# Fitting a minibinder to a DUF934 protein

The surface our binder covers is largely helical, with aromatic side chains set among charged ones. It belongs to a DUF934 domain-containing protein from Betaproteobacteria. All structures and binding effects here are inferred by computation, not observed in experiments.

The target: MDTQLIKNKELVLNDWFWVVPDTSNEEVKKQAGKVVQFKLTGEDFPSDGTLHNVILPKAEKVILPLRLYLLKTDEIKNKYKEYGIWIYSHDELDLFNHLKDDINSFSVVGVYVEKFADGRIYSLGNLIRRKLSYKNDLRALGDVFKDQLFYLARSGFDSFLIKEGYDAKKALLGLDDFSYSYQGTLNQKPLWSER

The starting binder, with three helices: MSEEEEYFIRKLMMFIGVLRYMIEDGESDFVEEFLRHYFKFLKEIRKSGIDNEEIKELIEELEELLKEYEELVKEVEEEENQ

Structure prediction before any mutation:
């Protein structure tokens, strides 16, 4: 089944290849003679070894982990004409400080949420817009479901890769949320965290 | 656990995540919509007749966060009026 992309309140064809390193098997392989699997919600990162072993796909448009991009910058720039980067919801915003590129040179910046209850995605979306001044397509990835879309949009996200098995048309309707019910007194206060 | 119970838990956990964001970053742009969404959802839970301890615990946590948010808004408003 094709993953479904909502962009700017429209269901659009997803022509982006989302690169996700496989971290689950790495821990199993490190346990000689036994299988021990610990799942730490939102806290694991791929090792450098795992990142080095990622096979860069034959695709026109890719979204790659920022950690992979930083490790293989020249190879990625030479292989792809158009690419984006993404971070985990448990990454710190200062990971972007390692970029030598203008963040606005990326067509897409994504935030991956492994579990929908992880509210850090809203804060990262806001910070990527406000502190890093990202102006292009900010994309929510991973365990994204219809009820979050309103809040993701209001925190700065432009697009949403809807998990296979969810009804993307219903998710699209959730973005509207009676938006035409009131428009007359939109005096938005600044965030007090900005005081 | 039923599918309806799983959905209620998931949506309550989503509301908690949004509210923590609102508290930490001082977001007030969609408070009215948030409250409307949440209170409508509470009515759905009550109508379901579901008696689930995890749901009750999540509602209690959310209500504590709502009190925390309300207190922060009052503090900001009082400082602006000083």
């Amino acid at each position: 089944m094709d993953t479904q992309l909502i962009k700017n309140k429209e269901l659009v064809l997803n022509d982006w290849f989302w690169v996700v390193p496989d971290t689950s098997n790495e821990e199993v392989k490190k346990q000689a003679g036994k299988v021990v699997q610990f799942k730490l919600t939102g806290e694991d990162f791929p090792s450098d070894g795992t990142l080095h072993n990622v096979i860069l796909p034959k695709a026109e448009k890719v979204i790659l982990p920022l950690r992979l991009y930083l490790l293989k910058t020249d190879e990625i720039k030479n292989k792809y004409k158009e690419y984006g980067i993404w971070i985990y919801s448990h990454d710190e915003l200062d990971l972007f400080n390692h970029l030598k590129d203008d963040i606005n040179s990326f067509s897409v910046v994504g935030v991956y949420v492994e579990k929908f209850a992880d509210g850090r995605i809203y804060s990262l979306g806001n910070l990527i817009r406000r502190k890093l001044s990202y102006k292009n397509d900010l994309r929510a990835l991973g365990d994204v479901f219809k009820d979050q879309l309103f809040y993701l949009a209001r925190s700065g996200f432009d697009s949403f890769l809807i998990k296979e098995g969810y009804d993307a048309k219903k998710a699209l309707l959730g973005l509207d949320d009676f938006s035409y019910s009131y428009q007359g007194t939109l005096n938005q206060k600044p965030l007090w965290s900005e005081r | 656990m039923s599918e309806e119970e799983e959905y209620f838990i998931r949506k309550l956990m989503m509301f908690i995540g949004v509210l923590r964001y609102m508290i930490e970053d001082g977001e007030s742009d969609f408070v009215e919509e948030f409250l409307r969404h949440y209170f409508k959802f509470l009515k759905e839970i009550r109508k379901s007749g579901i008696d689930n301890e995890e749901i009750k615990e999540l509602i209690e946590e959310l209500e504590e966060l709502l009190k925390e948010y309300e207190e922060l808004v009052k503090e900001v408003e009082e400082e602006e009026n000083q």

Binder helix 1 runs across the target's F116, F145, Y122 and Y151. Helix 2 meets target F150, Y151 and D177, and helix 3 rests on target W192. We build each candidate on the best design so far, the working design, and compare the two.

## 1. Y7R

We begin in helix 1, where Y7 hydrogen-bonds to target D147. Arginine is predicted to be tolerated, and the working design stays. R7 finds no lasting partner, so that bond seems dispensable, although new polar contacts elsewhere may compensate.

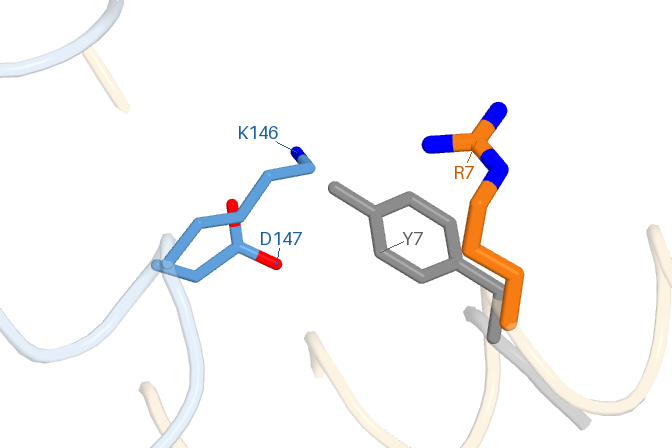
Y7R beside target K146 and D147, with the old side chain gray, the new one orange and target residues blue. Each close-up shows one of several predicted models, with close polar atoms joined by dashes; the text counts only contacts that most of the models share.

## 2. R10V, Y21L, R36N

In helix 1, R10 lies against target F116 and F145 and hydrogen-bonds to Y166, while Y21 covers target Y122 and S123. In helix 2, R36 forms a salt bridge with target D177. This candidate is a poorer predicted binder. The binder shifts, and L21 meets target Y122, N126 and S155. V10 keeps only target F116 and N36 loses the bridge, either of which could contribute.

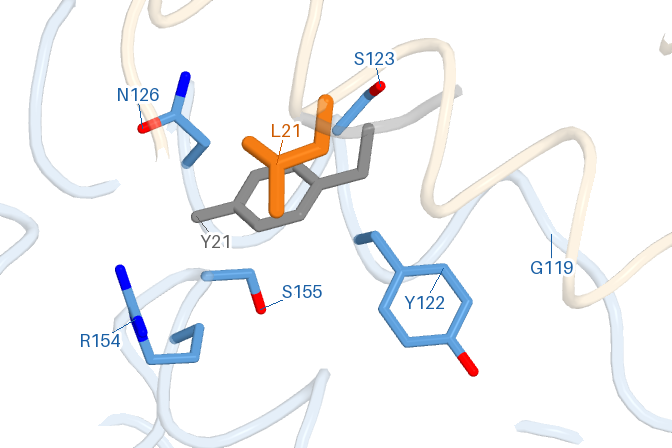
Y21L among target Y122, S123, N126 and S155.

## 3. R10M, Y21L, D29E

The same two helix 1 contacts change, now alongside loop residue D29, which pairs with target R154. We expect a much weaker binder. In a shifted pose, M10 retains both target phenylalanines without the hydrogen bond, L21 sits as in candidate 2, and E29 loses the salt bridge. Lost polar contacts may add up.

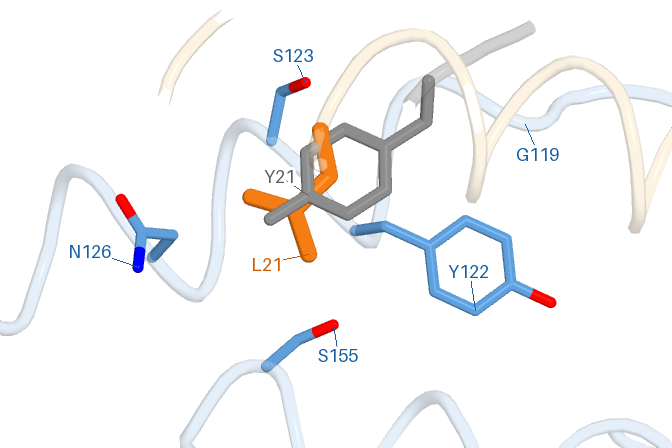
Y21L with target Y122, N126 and S155.

## 4. Y21T

Here Y21, over target Y122 and S123, changes alone. The mutation is predicted to be severely damaging. Threonine touches the same pair, but its short, branched side chain probably fills the space less well.

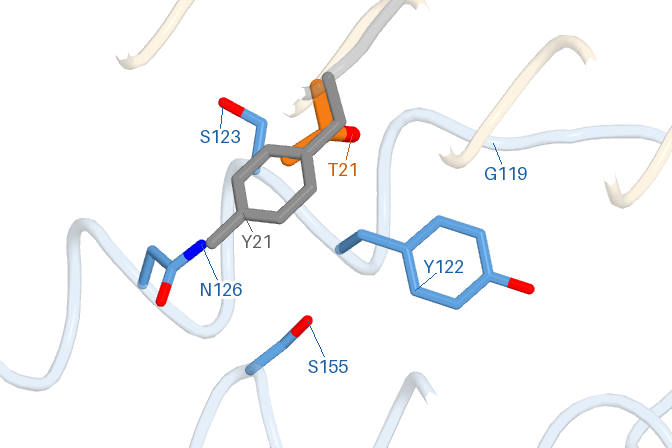
Y21T near target Y122 and S123.

## 5. R10L, K11N, V73S

R10 lies on the target's phenylalanines, neighboring K11 pairs with target D147, and V73 in helix 3 touches target W192. The result is far inferior by the score. The binder moves: L10 keeps its packing but no hydrogen bond, N11 replaces the salt bridge with a hydrogen bond, and S73 disengages. We cannot separate these costs.

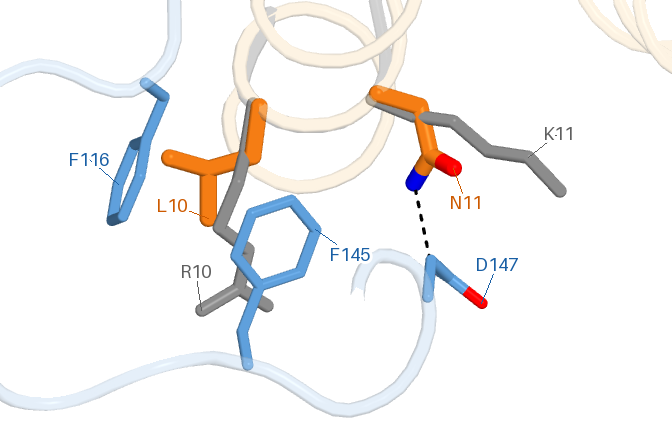
R10L and K11N by target F116, F145 and D147, with the old binder overlaid on the new pose.

## 6. G17E, F30M, H37K

G17 in helix 1 grazes the surface around target G119. Loop residue F30 contacts target F150, Y151 and R154, while H37 in helix 2 touches target F150 and hydrogen-bonds to Y151 and D177. The trio is predicted to be tolerated, but is not kept. E17 bonds to the target's G119 backbone, M30 releases target F150, and K37 pairs with target D177. Gains may balance losses.

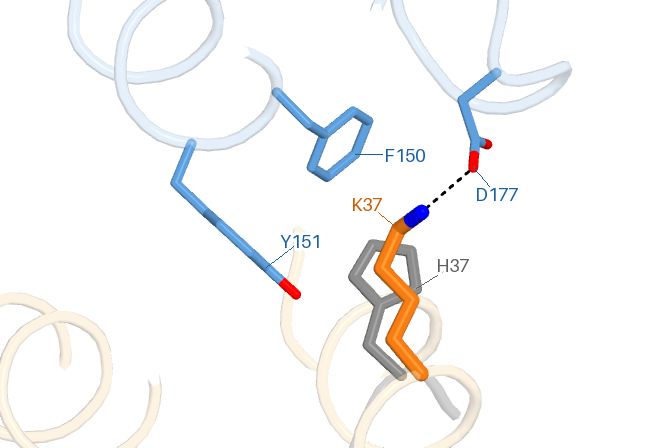
H37K beside target F150, Y151 and D177.

## 7. V18A

V18 in helix 1 nestles against target Y122 and Y151. Alanine makes a much poorer predicted binder. It reaches only Y151, and contacts gained elsewhere do not compensate. Removing two methyl groups likely leaves a hydrophobic gap.

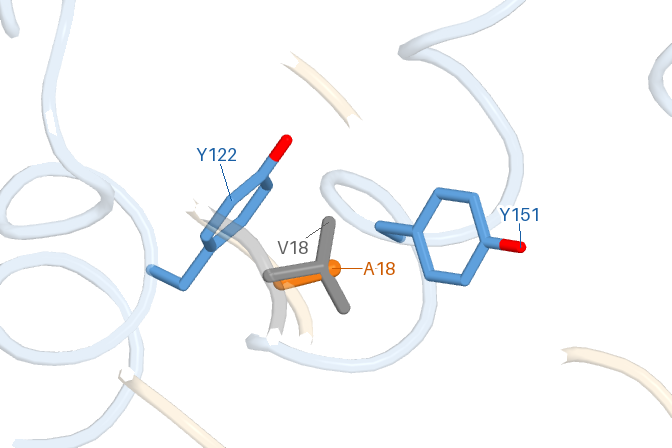
V18A with target Y122 and Y151.

## 8. Y21R, V73D, E77K

Y21 covers target Y122 and S123, V73 touches target W192, and E77 in helix 3 has no regular partner. We expect a far weaker binder. The pose changes, R21 keeps tyrosine's neighbors, and neither D73 nor K77 engages. Charge at two packing positions is a plausible cause.

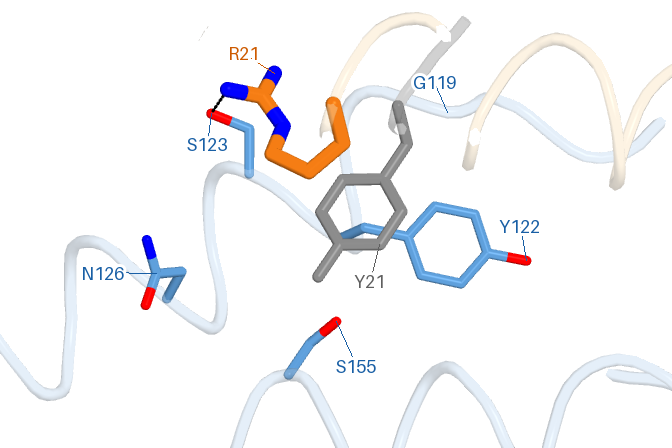
Y21R near target Y122, S123 and N126.

## 9. D25L, F30D, E33L

D25 in helix 1 hydrogen-bonds to target S123, F30 rests on target F150, Y151 and R154, and E33 in helix 2 also touches F150. Together the mutations are predicted to be very damaging. The binder shifts, both leucines find packing, and D30 pairs with target R154 but abandons both rings. Losing that nonpolar cover may outweigh the new bridge.

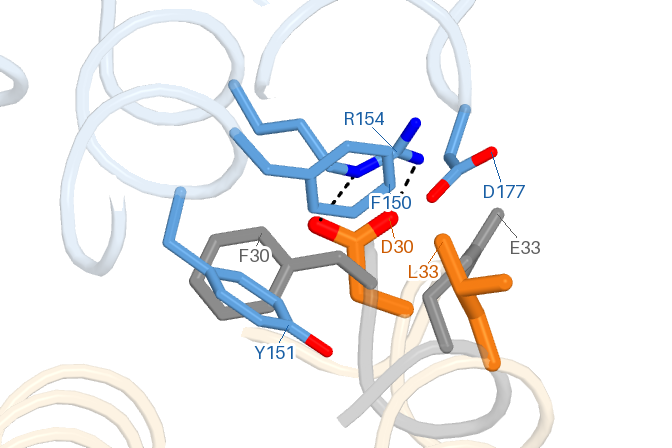
E33L and F30D by target F150, Y151 and R154.

## 10. E33I

Now E33, against target F150, changes alone. The candidate is level by the score and is not adopted. I33 touches target F150 and Y180, while binder F30 loses F150, perhaps an even exchange.

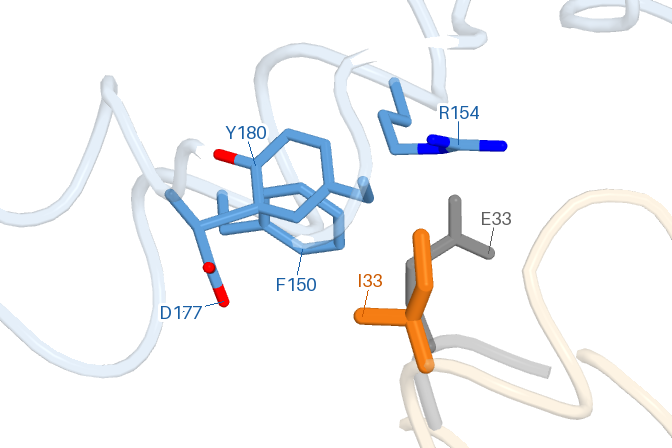
E33I beside target F150 and Y180.

## 11. F30M

Next we isolate F30, on target F150, Y151 and R154. Methionine gives a comparable predicted binder, so phenylalanine stays. M30 retains target Y151 and R154, suggesting that a sizable hydrophobic side chain suffices without a ring.

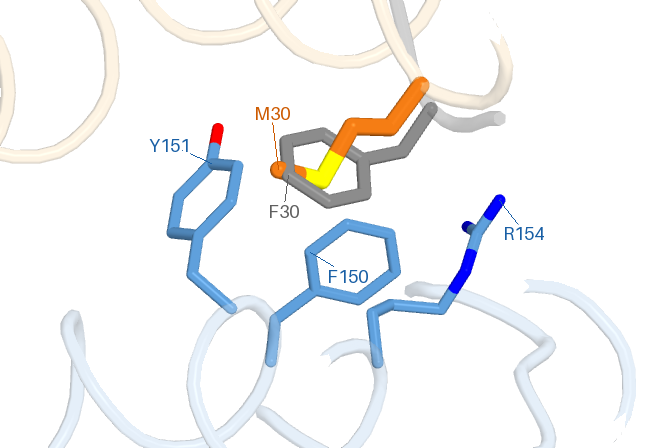
F30M with target F150, Y151 and R154.

## 12. R36Y

R36 supplies a salt bridge to target D177. With tyrosine, the binder is expected to be much weaker. Y36 turns to target S181 and Y182, and binder K11 switches its bridge from target D147 to D177. Arginine may help keep this charge network in place.

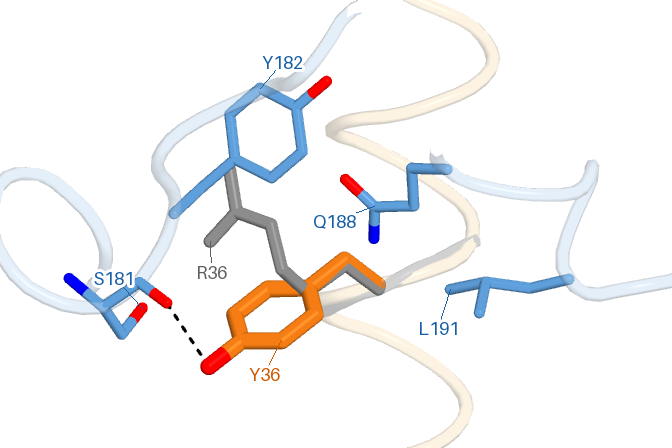
R36Y near target S181 and Y182, with the old binder overlaid on the new pose.

## 13. M22I

M22 in helix 1 only brushes target W192. Isoleucine is predicted to be tolerated, without displacing the working design. It makes no persistent contact, so this position probably contributes little directly.

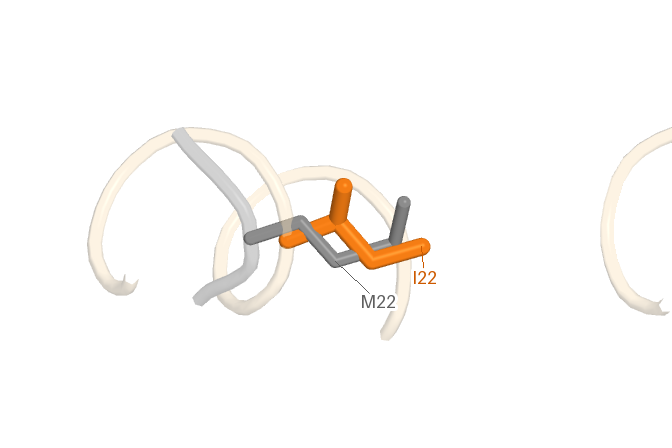
M22I, with no target residue close enough to draw.

## 14. M13N

M13 in helix 1 lies against target loop residues F116 and A117. The mutation is predicted to be advantageous, and this becomes the working design. N13 touches the same pair, so local contacts do not explain the gain. Farther away, binder E32 meets target L191, and V73 moves from target W192 to P190.

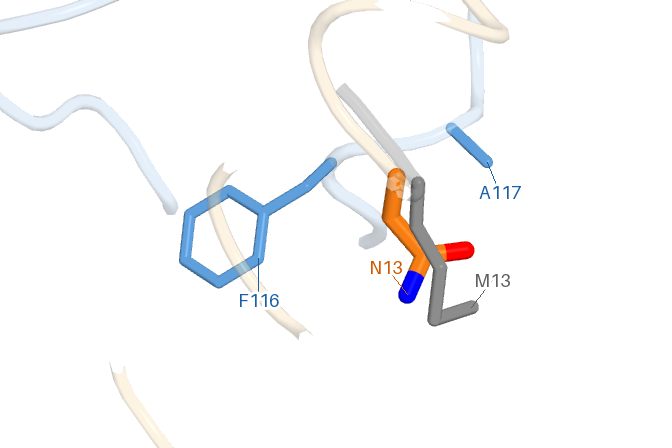
M13N beside target F116 and A117.

## 15. V31T, E33K, E70R

In the new working design, V31 in helix 2 skims target K189 and W192, E33 touches target F150 and pairs with R154, and E70 in helix 3 leans on target W192. This candidate is far inferior by the score. In a shifted pose, T31 and R70 lack steady partners, while K33 meets target F150 and D177. Reversing the charge near target R154 may be part of the cost.

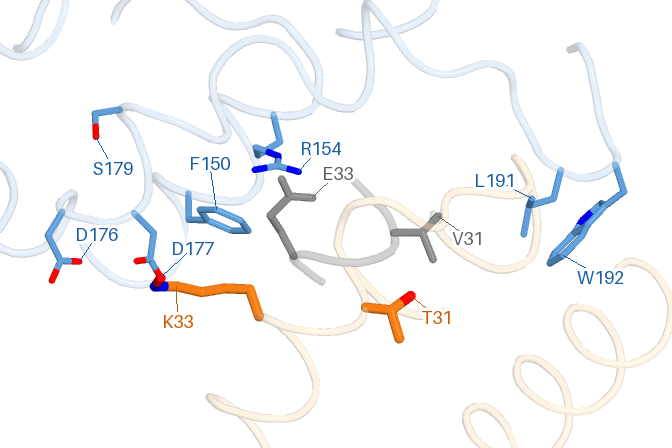
E33K and V31T with target F150, R154, D177 and W192.

## 16. Y21M, E33Q, E54F

Y21 covers target Y122 and S123 and now hydrogen-bonds to N126. E33 contacts target F150 and R154, while E54 in helix 3 has no stable partner. This candidate is a better predicted binder and becomes the working design. The binder resettles, with M21 on target Y122, N126 and S155, Q33 on target F150, and F54 on target V36 and L40. That added hydrophobic patch may help, as may methionine's flexibility, but neither is tested alone.

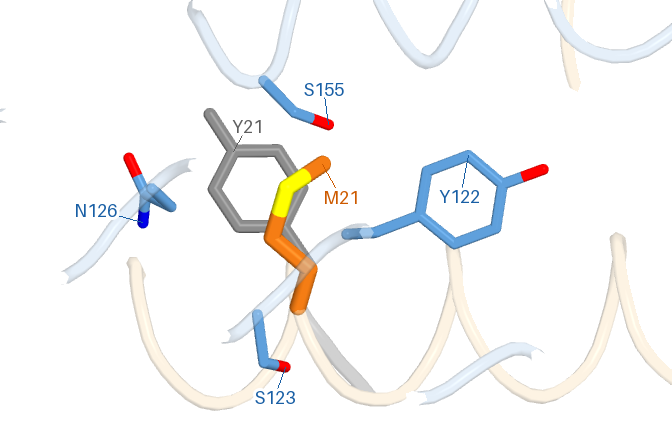
Y21M among target Y122, S123, N126 and S155, with the old binder overlaid on the new pose.

## What the target asks of a binder

Our best design carries M13N, Y21M, E33Q and E54F. It is a far better predicted binder than the start, with a confidently modelled interface.

Its sequence: MSEEEEYFIRKLNMFIGVLRMMIEDGESDFVEQFLRHYFKFLKEIRKSGIDNEFIKELIEELEELLKEYEELVKEVEEEENQ

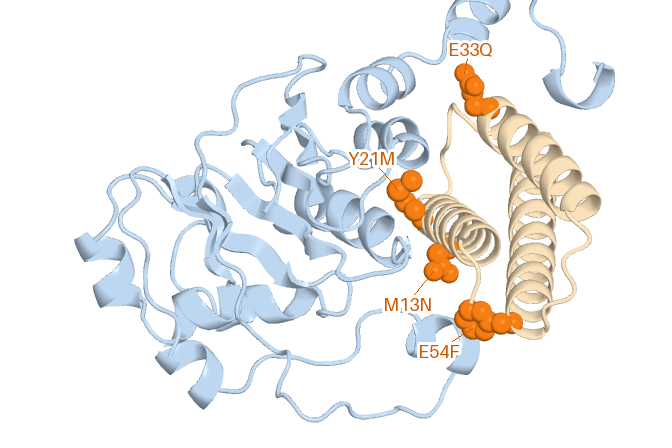
The final complex, with the target pale blue, the binder pale orange and mutated side chains as orange spheres.

The predictions favor a hydrophobic center, with binder M14, V18, M21, F30 and F34 around target Y122 and Y151. Position 18 prefers valine to alanine, position 21 suits methionine or tyrosine, and position 30 accepts phenylalanine or methionine. At the edge they favor N13, which in the final model hydrogen-bonds to the target's F116 backbone, and possibly a large nonpolar residue at 54.

Around that center they favor complementary charges: binder R10, K11, D25 and R36 pair with target D143, D147, R130 and D177, respectively, though only R36 is tested alone. They argue against small side chains at 18 and 21 and tyrosine at 36. Less certainly, since these mutations come in groups, they disfavor charge at 21, 30 or 73 and lysine at 33.